Student: How can a binder grip a surface where exposed nonpolar patches lie among charged side chains? That is the problem on the HTH-type transcriptional regulator and antitoxin HigA from Cytophagales.

The target: MKWEKTITTEKEYEKSIARLSNIFGADPDSPEGMEAELLVTLIEKYEKEHYPIALPDPIEAIKETMDRKGFKDKDLIPAIGSKTTVSLVLNRKRALTIDMIRNLADLLGLPLEVLIQPYLLDGKQERVNQKGRYA

The starting minibinder, 87 residues long: MSEEERKEILKKAFKFLQGVLKKEGYHPGNKLLLAIFKFSRKNGGSLSEKEANEFYFAIDAYEEKLKDNPEAQEALKVLRELLDSAQ

Co-folded model of the target and the binder:
């Protein structure tokens, strides 16, 4: 029996990326195509553990997603409350609350992990850290 | 654009960006290379909303990190255009 190897070193990681590049276009049903799927899984695990994603700022992610969806400020009212509050949140004058985060994740299809990140309000170095009770 | 053309463009972008990231000393902490590969495997279908957002986030991050590399900017622009048209 031969055990499947997990990527545990940067050298193995780099080799795995290079291998994936070499077999990029392989037929999914070929041995190389099946190897590529395995490599993706192993590389993903290593990246999650050793190179956490630099996630976008929560407010910028909201604004970018609004642009892609054609949303205006008024379309965020169901998630945030009032037009005034939407403006304050988008201009970094007021922090996202936990309820706003949940509602925006549903409305915009944004991952919770992006929306709960600490971020800067209105030019301050202080960050708001949003943390759910059950997280 | 045919599926063969799309996959070839993604393959070229993958190889080019792999070389750039290695040369610049960046580690793929935002899954750009994997997102390109996963997108290439979607035969005519769109990514899920979560997958698409993750890919957009990766593109955004490397647009900033590679802002002084015009060829990288062109590759990232092509990826964004392909992703936009698929969604």
């Amino acid at each position: 029996m031969k055990w499947e190897k997990t990527i545990t070193t940067e050298k193995e990681y780099e080799k795995s990326i290079a291998r994936l590049s070499n077999i990029f276009g392989a037929d999914p049903d070929s041995p190389e195509g099946m190897e590529a799927e395995l490599l993706v899984t192993l590389i993903e695990k290593y990246e999650k553990e050793h190179y956490p994603i630099a996630l976008p700022d929560p407010i910028e992610a909201i604004k970018e997603t609004m642009d892609r969806k054609g949303f205006k400020d008024k379309d965020l009212i169901p998630a945030i409350g009032s037009k005034t509050t939407v403006s304050l949140v988008l201009n970094r004058k007021r922090a996202l609350t936990i309820d706003m985060i949940r509602n925006l994740a549903d409305l915009l299809g944004l991952p919770l992990e992006v929306l709960i990140q600490p971020y800067l309000l209105d030019g301050k170095q202080e960050r708001v850290n949003q943390k759910g009770r059950y997280a | 654009m045919s599926e063969e053309e799309r996959k070839e463009i993604l393959k070229k972008a993958f190889k080019f960006l792999q070389g750039v990231l290695k040369k610049e000393g960046y580690h793929p902490g935002n899954k750009l290379l994997l997102a390109i590969f996963k997108f290439s495997r979607k035969n005519g279908g769109s990514l899920s909303e979560k997958e698409a957002n993750e890919f957009y986030f990766a593109i955004d991050a490397y647009e900033e990190k590679l802002k002084d590399n015009p060829e990288a900017q062109e590759a990232l622009k092509v990826l964004r255009e392909l992703l936009d048209s698929a969604q």

Tutor: It has to cover those patches while leaving polar groups either a partner or access to water. All the structures and binding outcomes here are computed, not measured. Each trial mutates the best binder so far, which we call the template.

Student: Should G to H at position 29, N to M at 30 and L to N at 34 go into affinity maturation?

Tutor: No, they are predicted to undermine binding. In the binder's loop, H29 takes over contact with target I53, while M30 reaches target I43 and E47. On helix 2, L34 covers target V40, I43 and E44, but asparagine keeps only V40. A polar amide probably suits that largely greasy patch poorly.

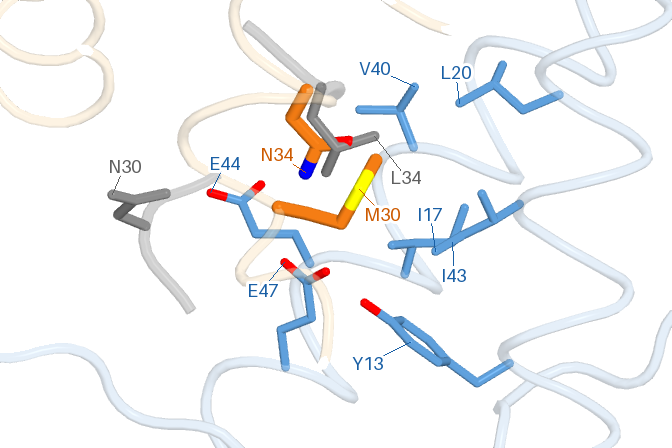
L to N at 34 and N to M at 30 near target V40, I43 and E47, with old side chains gray, new ones orange and target residues blue. Only one of the repeated predictions is pictured each time, with dashes for its possible hydrogen bonds; some don't hold up in repeat predictions, and the text doesn't count them.

Student: Would F to L at position 14, Q to F at 18 and R to N at 41 improve our hit?

Tutor: No, a predicted setback. On helix 1, position 14 loses target L20 and S21, and position 18 leaves target I17. On helix 2, position 41 gives up its salt bridge to target E37. Any of these losses could matter.

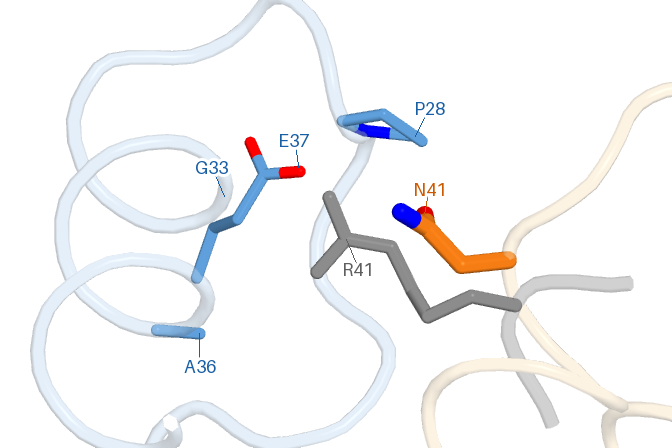
R to N at 41 near target P28 and E37.

Student: With N to G at position 30 and K to G at 31, is the binder a weaker or stronger partner?

Tutor: Stronger, the prediction says, and this becomes the template. Binder N30 rests on target I53, while K31 makes little contact. Both glycines instead form backbone hydrogen bonds to target E47, and binder H27 gains one to target Y51. Glycine's conformational freedom may let the loop turn its backbone toward the carboxylate.

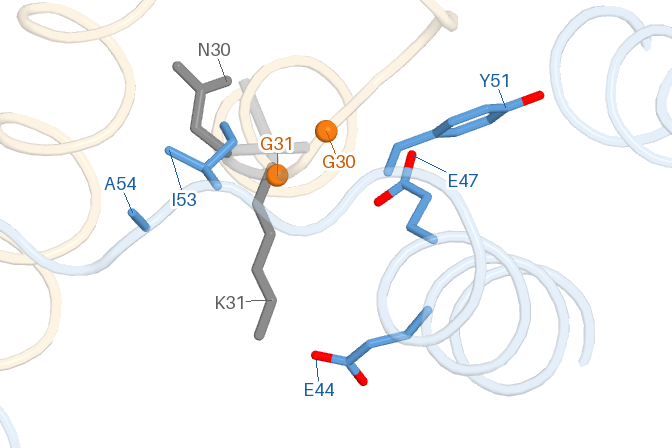
N to G at 30 and K to G at 31 near target E47, Y51 and I53.

Student: Which way do H to W at position 27, S to M at 40 and K to N at 50 push binding?

Tutor: Downward, as modelled. Loop position 27 abandons target Y51, hydrogen bond included, for target E14 and I17. Methionine meets target F24 just as serine does, and position 50 loses a marginal contact. Binder N53 also loses its hydrogen bond to target R68, so the cost may be spread out.

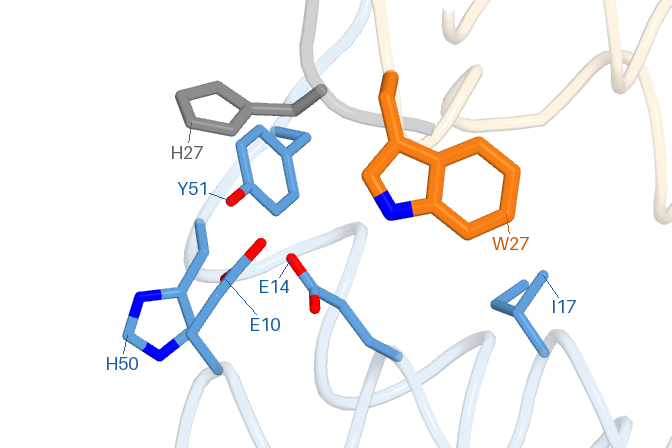
H to W at 27 near target E14, I17 and Y51.

Student: Do H to D at position 27, L to Y at 33 and F to Y at 57 belong in the maturation round?

Tutor: No, they are expected to weaken binding. Aspartate stays against target Y51 without the hydrogen bond, and position 33 still meets target I17. On helix 3, F57 sits among target P56, A61, L110, P111 and V114. Tyrosine loses the alanine contact, perhaps because its hydroxyl fits poorly in such nonpolar surroundings.

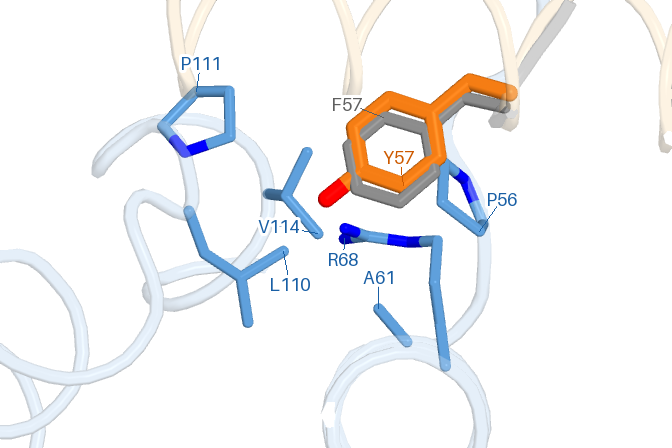
F to Y at 57 among target P56, A61, L110 and V114.

Student: Would we gain by adopting P to G at position 28, S to N at 40 and N to L at 53?

Tutor: No, it is a lateral move in the prediction, so the template stays. Position 28 keeps its backbone hydrogen bond to target Y13, and position 40 stays on target F24. On helix 3, N53 hydrogen-bonds to target R68 and the backbone of L108 and G109. Leucine cannot, but it retains target L110 and adds V114, which may compensate.

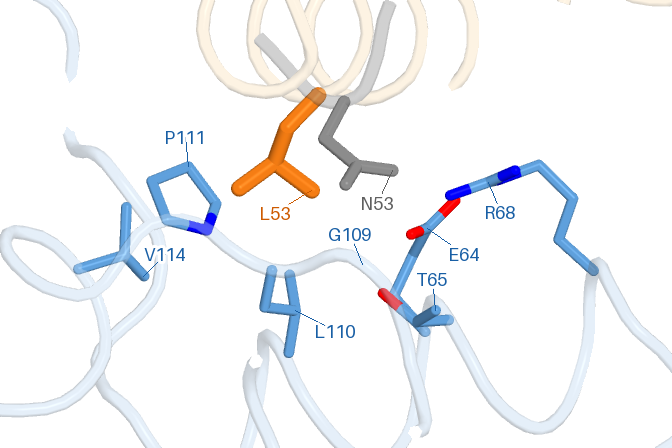
N to L at 53 near target R68, L110 and V114.

Student: Do P to H at position 28 and N to D at 53 make a weaker or stronger partner?

Tutor: Weaker, by the prediction. Histidine adds contact with target Y51 but loses the backbone bond to target Y13. Aspartate at 53 holds nothing consistently. It cannot donate hydrogen bonds to backbone carbonyls as asparagine can, and it presumably lacks leucine's nonpolar compensation.

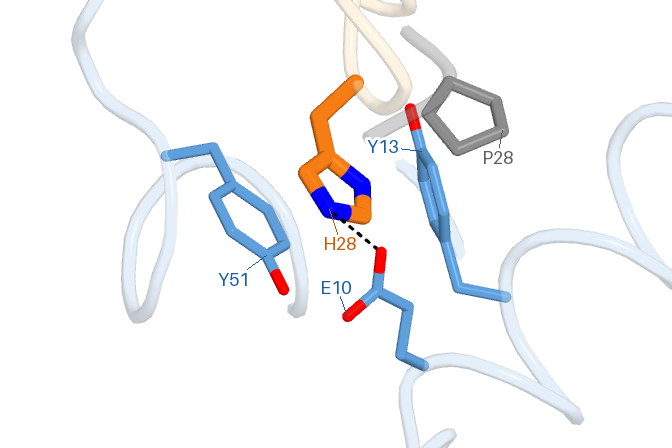
P to H at 28 near target Y13 and Y51.

Student: Where do F to Y at position 14, Q to A at 18 and F to H at 37 send binding?

Tutor: Predicted binding goes down. Tyrosine keeps target L20, S21 and F24 and bonds to the backbone of target I17, which alanine at 18 scarcely reaches. On helix 2, F37 lies against target L20, F24, A36 and V40. Histidine loses A36 and may be too polar for that patch.

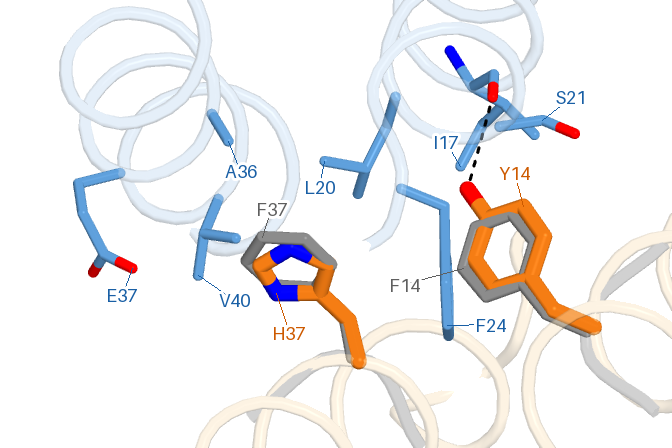
F to Y at 14 and F to H at 37 near target L20, F24 and V40.

Student: Should we carry forward P to T at position 28, L to V at 33 and F to Q at 57?

Tutor: No, predicted binding falls sharply. Position 28 trades target Y13 for I17, which the shorter valine at 33 no longer reaches. Glutamine at 57 only grazes target L110 and V114. Vacating that hydrophobic pocket is a plausible main cause, though the mutation is not tested alone.

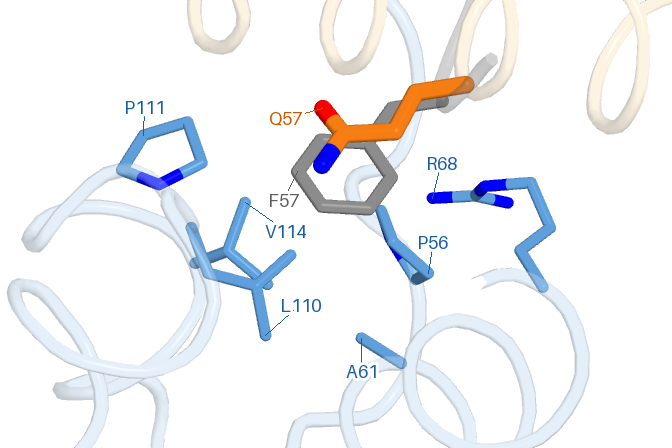
F to Q at 57 among target P56, A61, L110 and V114.

Student: Would a variant with G to K at position 31 and F to L at 57 improve on the template?

Tutor: No, it is a computed setback. Restoring lysine removes position 31's backbone bond to target E47, and the loop's bonds to target Y13 and Y51 go too. Leucine keeps part of the pocket but misses target L110 and P111, suggesting that size matters there as well as greasiness.

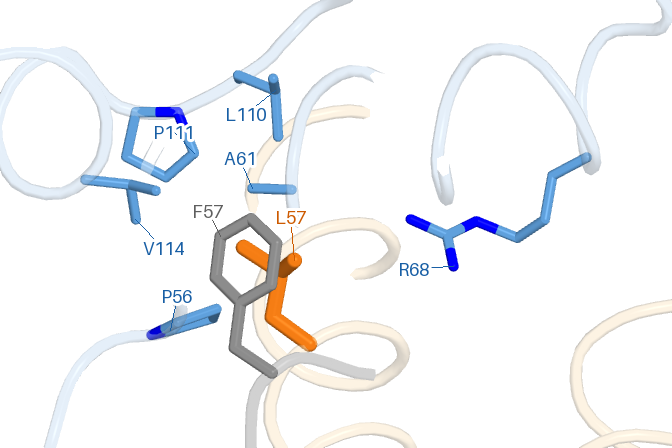
F to L at 57 near target P56, L110 and P111.

Student: Is the binder weaker or stronger with K to E at position 7 and Y to G at 56?

Tutor: Weaker, as modelled. Position 7 on helix 1 only brushes the target either way. Glycine removes the ring that lies against target R68, and it may also destabilize helix 3.

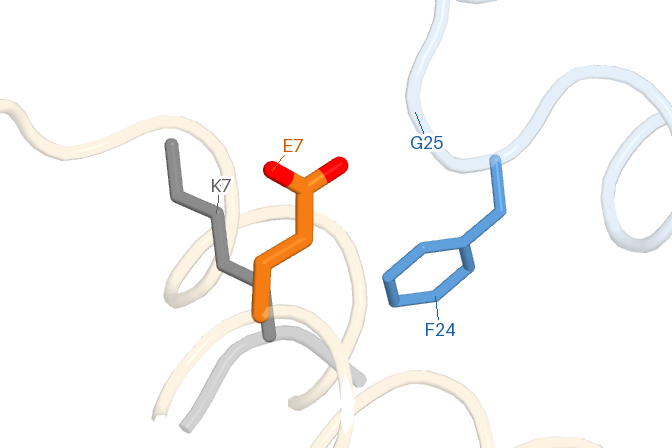
K to E at 7 near target F24 and G25.

Student: In which direction do K to E at position 11, E to F at 54 and A to V at 61 push binding?

Tutor: Upward in the prediction, giving a new template. Position 11 touches target F24 with either charge. On helix 3, E54 sits near target E113, a like charge, whereas phenylalanine lies on target I53 and L55. Valine firms up contact with that same isoleucine. Less repulsion and more nonpolar burial probably help, though their shares are unknown.

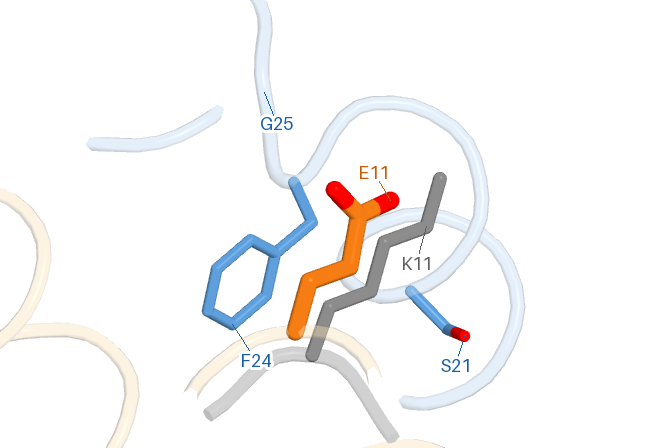
K to E at 11 near target S21, F24 and G25.

Student: Should Q to L at position 18, H to P at 27 and F to Y at 37 enter the maturation round?

Tutor: They are optional: predicted binding is about the same, and the template stays. Leucine keeps target I17 and proline keeps target Y51, each shedding a hydrogen bond. Tyrosine holds target L20, F24 and V40 but not A36. Those two hydrogen bonds seem dispensable in this combination.

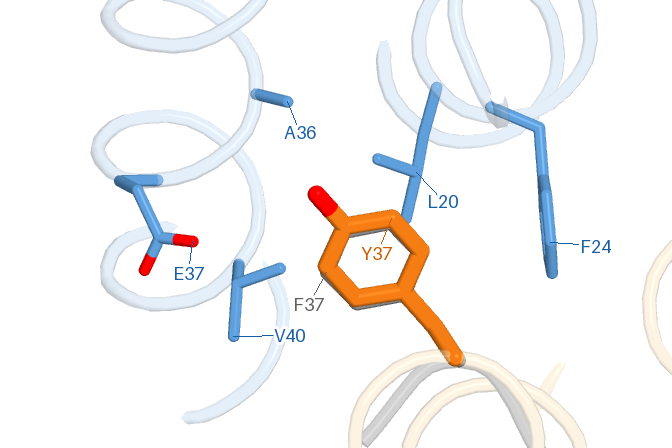
F to Y at 37 near target L20, F24, A36 and V40.

Student: Would switching to L to M at position 33, L to I at 34 and N to Q at 53 give a better hit?

Tutor: No, a step back is predicted. Position 33 has little contact to lose, and isoleucine keeps leucine's partners. Glutamine still bonds to target R68 but not to the backbone of target L108 and G109. Its extra length may misplace the amide.

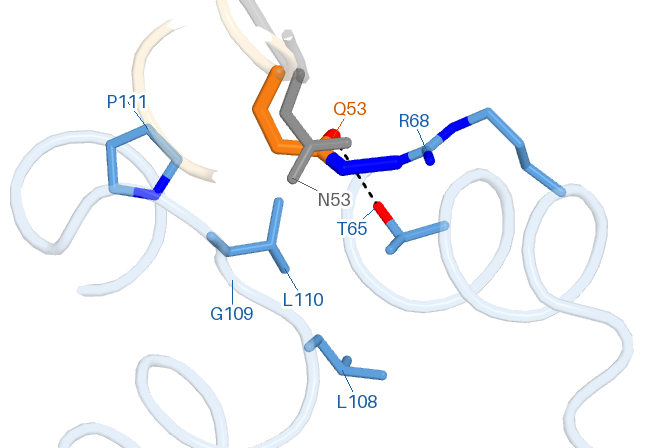
N to Q at 53 near target R68, L108 and G109.

Student: What about F to Y at position 14, H to I at 27 and L to R at 34: weaker or stronger?

Tutor: Weaker, it appears from the model. Tyrosine keeps the same neighbors, while position 27 moves from target Y51 to Y13. Arginine forms salt bridges with target E44 and E47 but loses I43. Exposed salt bridges may not repay the lost nonpolar contact.

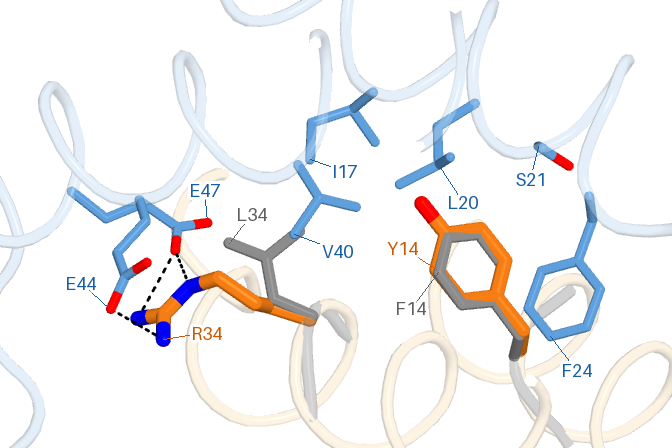
L to R at 34 and F to Y at 14 near target F24, V40, E44 and E47.

Student: Which way does binding move with Q to L at position 18, S to A at 40 and V to Y at 61?

Tutor: Upward, as computed, and this becomes the template. Leucine stays on target I17 without glutamine's bond to target S21. Alanine, a good helix former, stays on target F24. Tyrosine spans target I53 and A54, although binder F54 lets go of the isoleucine. Wider coverage of that target loop may contribute.

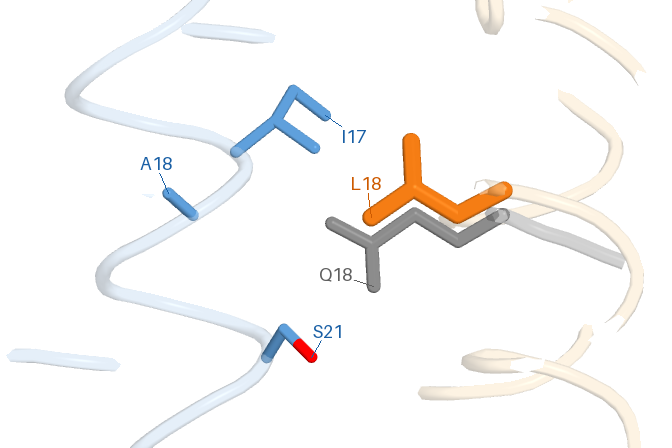
Q to L at 18 near target I17, A18 and S21.

Student: Are R to Y at position 41 and E to Y at 49 worth taking into maturation?

Tutor: No, they are predicted to undermine binding severely. Binder R41 pairs with target E37 and bonds to the backbone of target G33, while E49 on helix 3 pairs with target K69. The tyrosines lose all of these interactions, suggesting that at least one site needs its complementary charge.

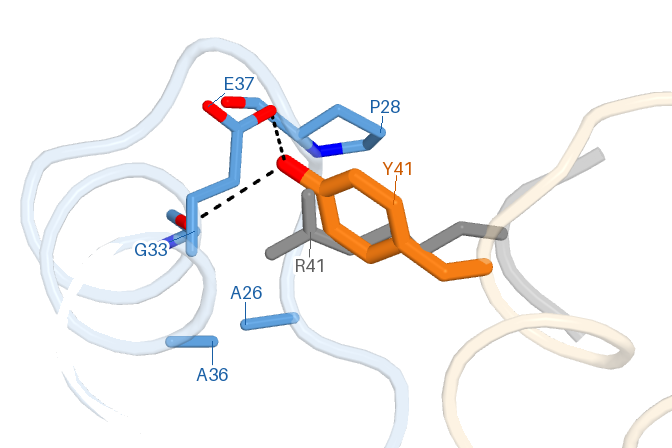
R to Y at 41 near target P28, G33 and E37.

Student: Would K to N at position 7 and K to W at 50 improve our hit?

Tutor: No, the model indicates a setback. In this template, binder K7 bonds to the backbone of target G25, a link the shorter asparagine loses. Binder K50 lies against target G109 and L110, with a backbone-to-backbone bond to the glycine. Tryptophan moves to target P111, its bulk perhaps preventing that close approach.

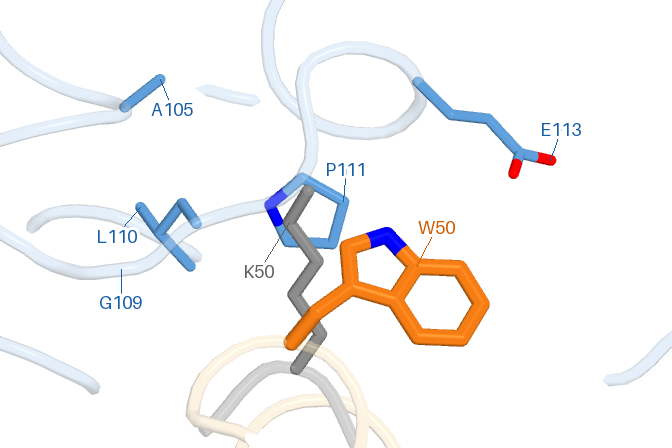
K to W at 50 near target G109, L110 and P111.

Student: Which design is best overall?

Tutor: The one carrying K to E at 11, Q to L at 18, N to G at 30, K to G at 31, S to A at 40, E to F at 54 and A to Y at 61. Its predicted binding is far better than the starting design's, and its interface is modelled with confidence.

Its sequence: MSEEERKEILEKAFKFLLGVLKKEGYHPGGGLLLAIFKFARKNGGSLSEKEANFFYFAIDYYEEKLKDNPEAQEALKVLRELLDSAQ

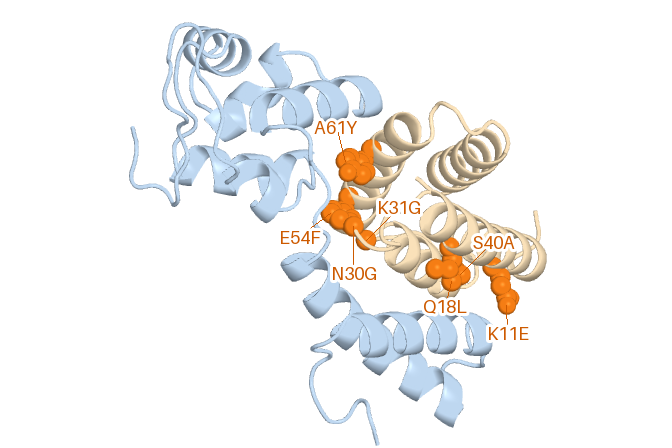
The final complex, with the target pale blue, the binder pale orange and side chains changed from the start as orange spheres.

Student: So what does this target want from a binder?

Tutor: The mutations come in groups, so individual roles are inferred. The predictions favor nonpolar anchors: F14 and F37 around target L20 and F24, L34 on target V40 and I43, and F57 in the pocket by target P56 and V114. They also favor aromatics at 54 and 61 along the target's I53 to L55 stretch, and glycines at 30 and 31, where the backbone meets target Y51 and E47.

Around these, they favor keeping binder R41 and E49 opposite target E37 and K69, lysines at 7 and 50 beside the target backbone, and Y56 against target R68. Position 53 seems to accept asparagine or leucine, and position 37 tolerates tyrosine. They argue against shrinking the anchors or making them strongly polar, giving up the salt bridges at 41 and 49 together, and placing an acid at binder position 53 or 54.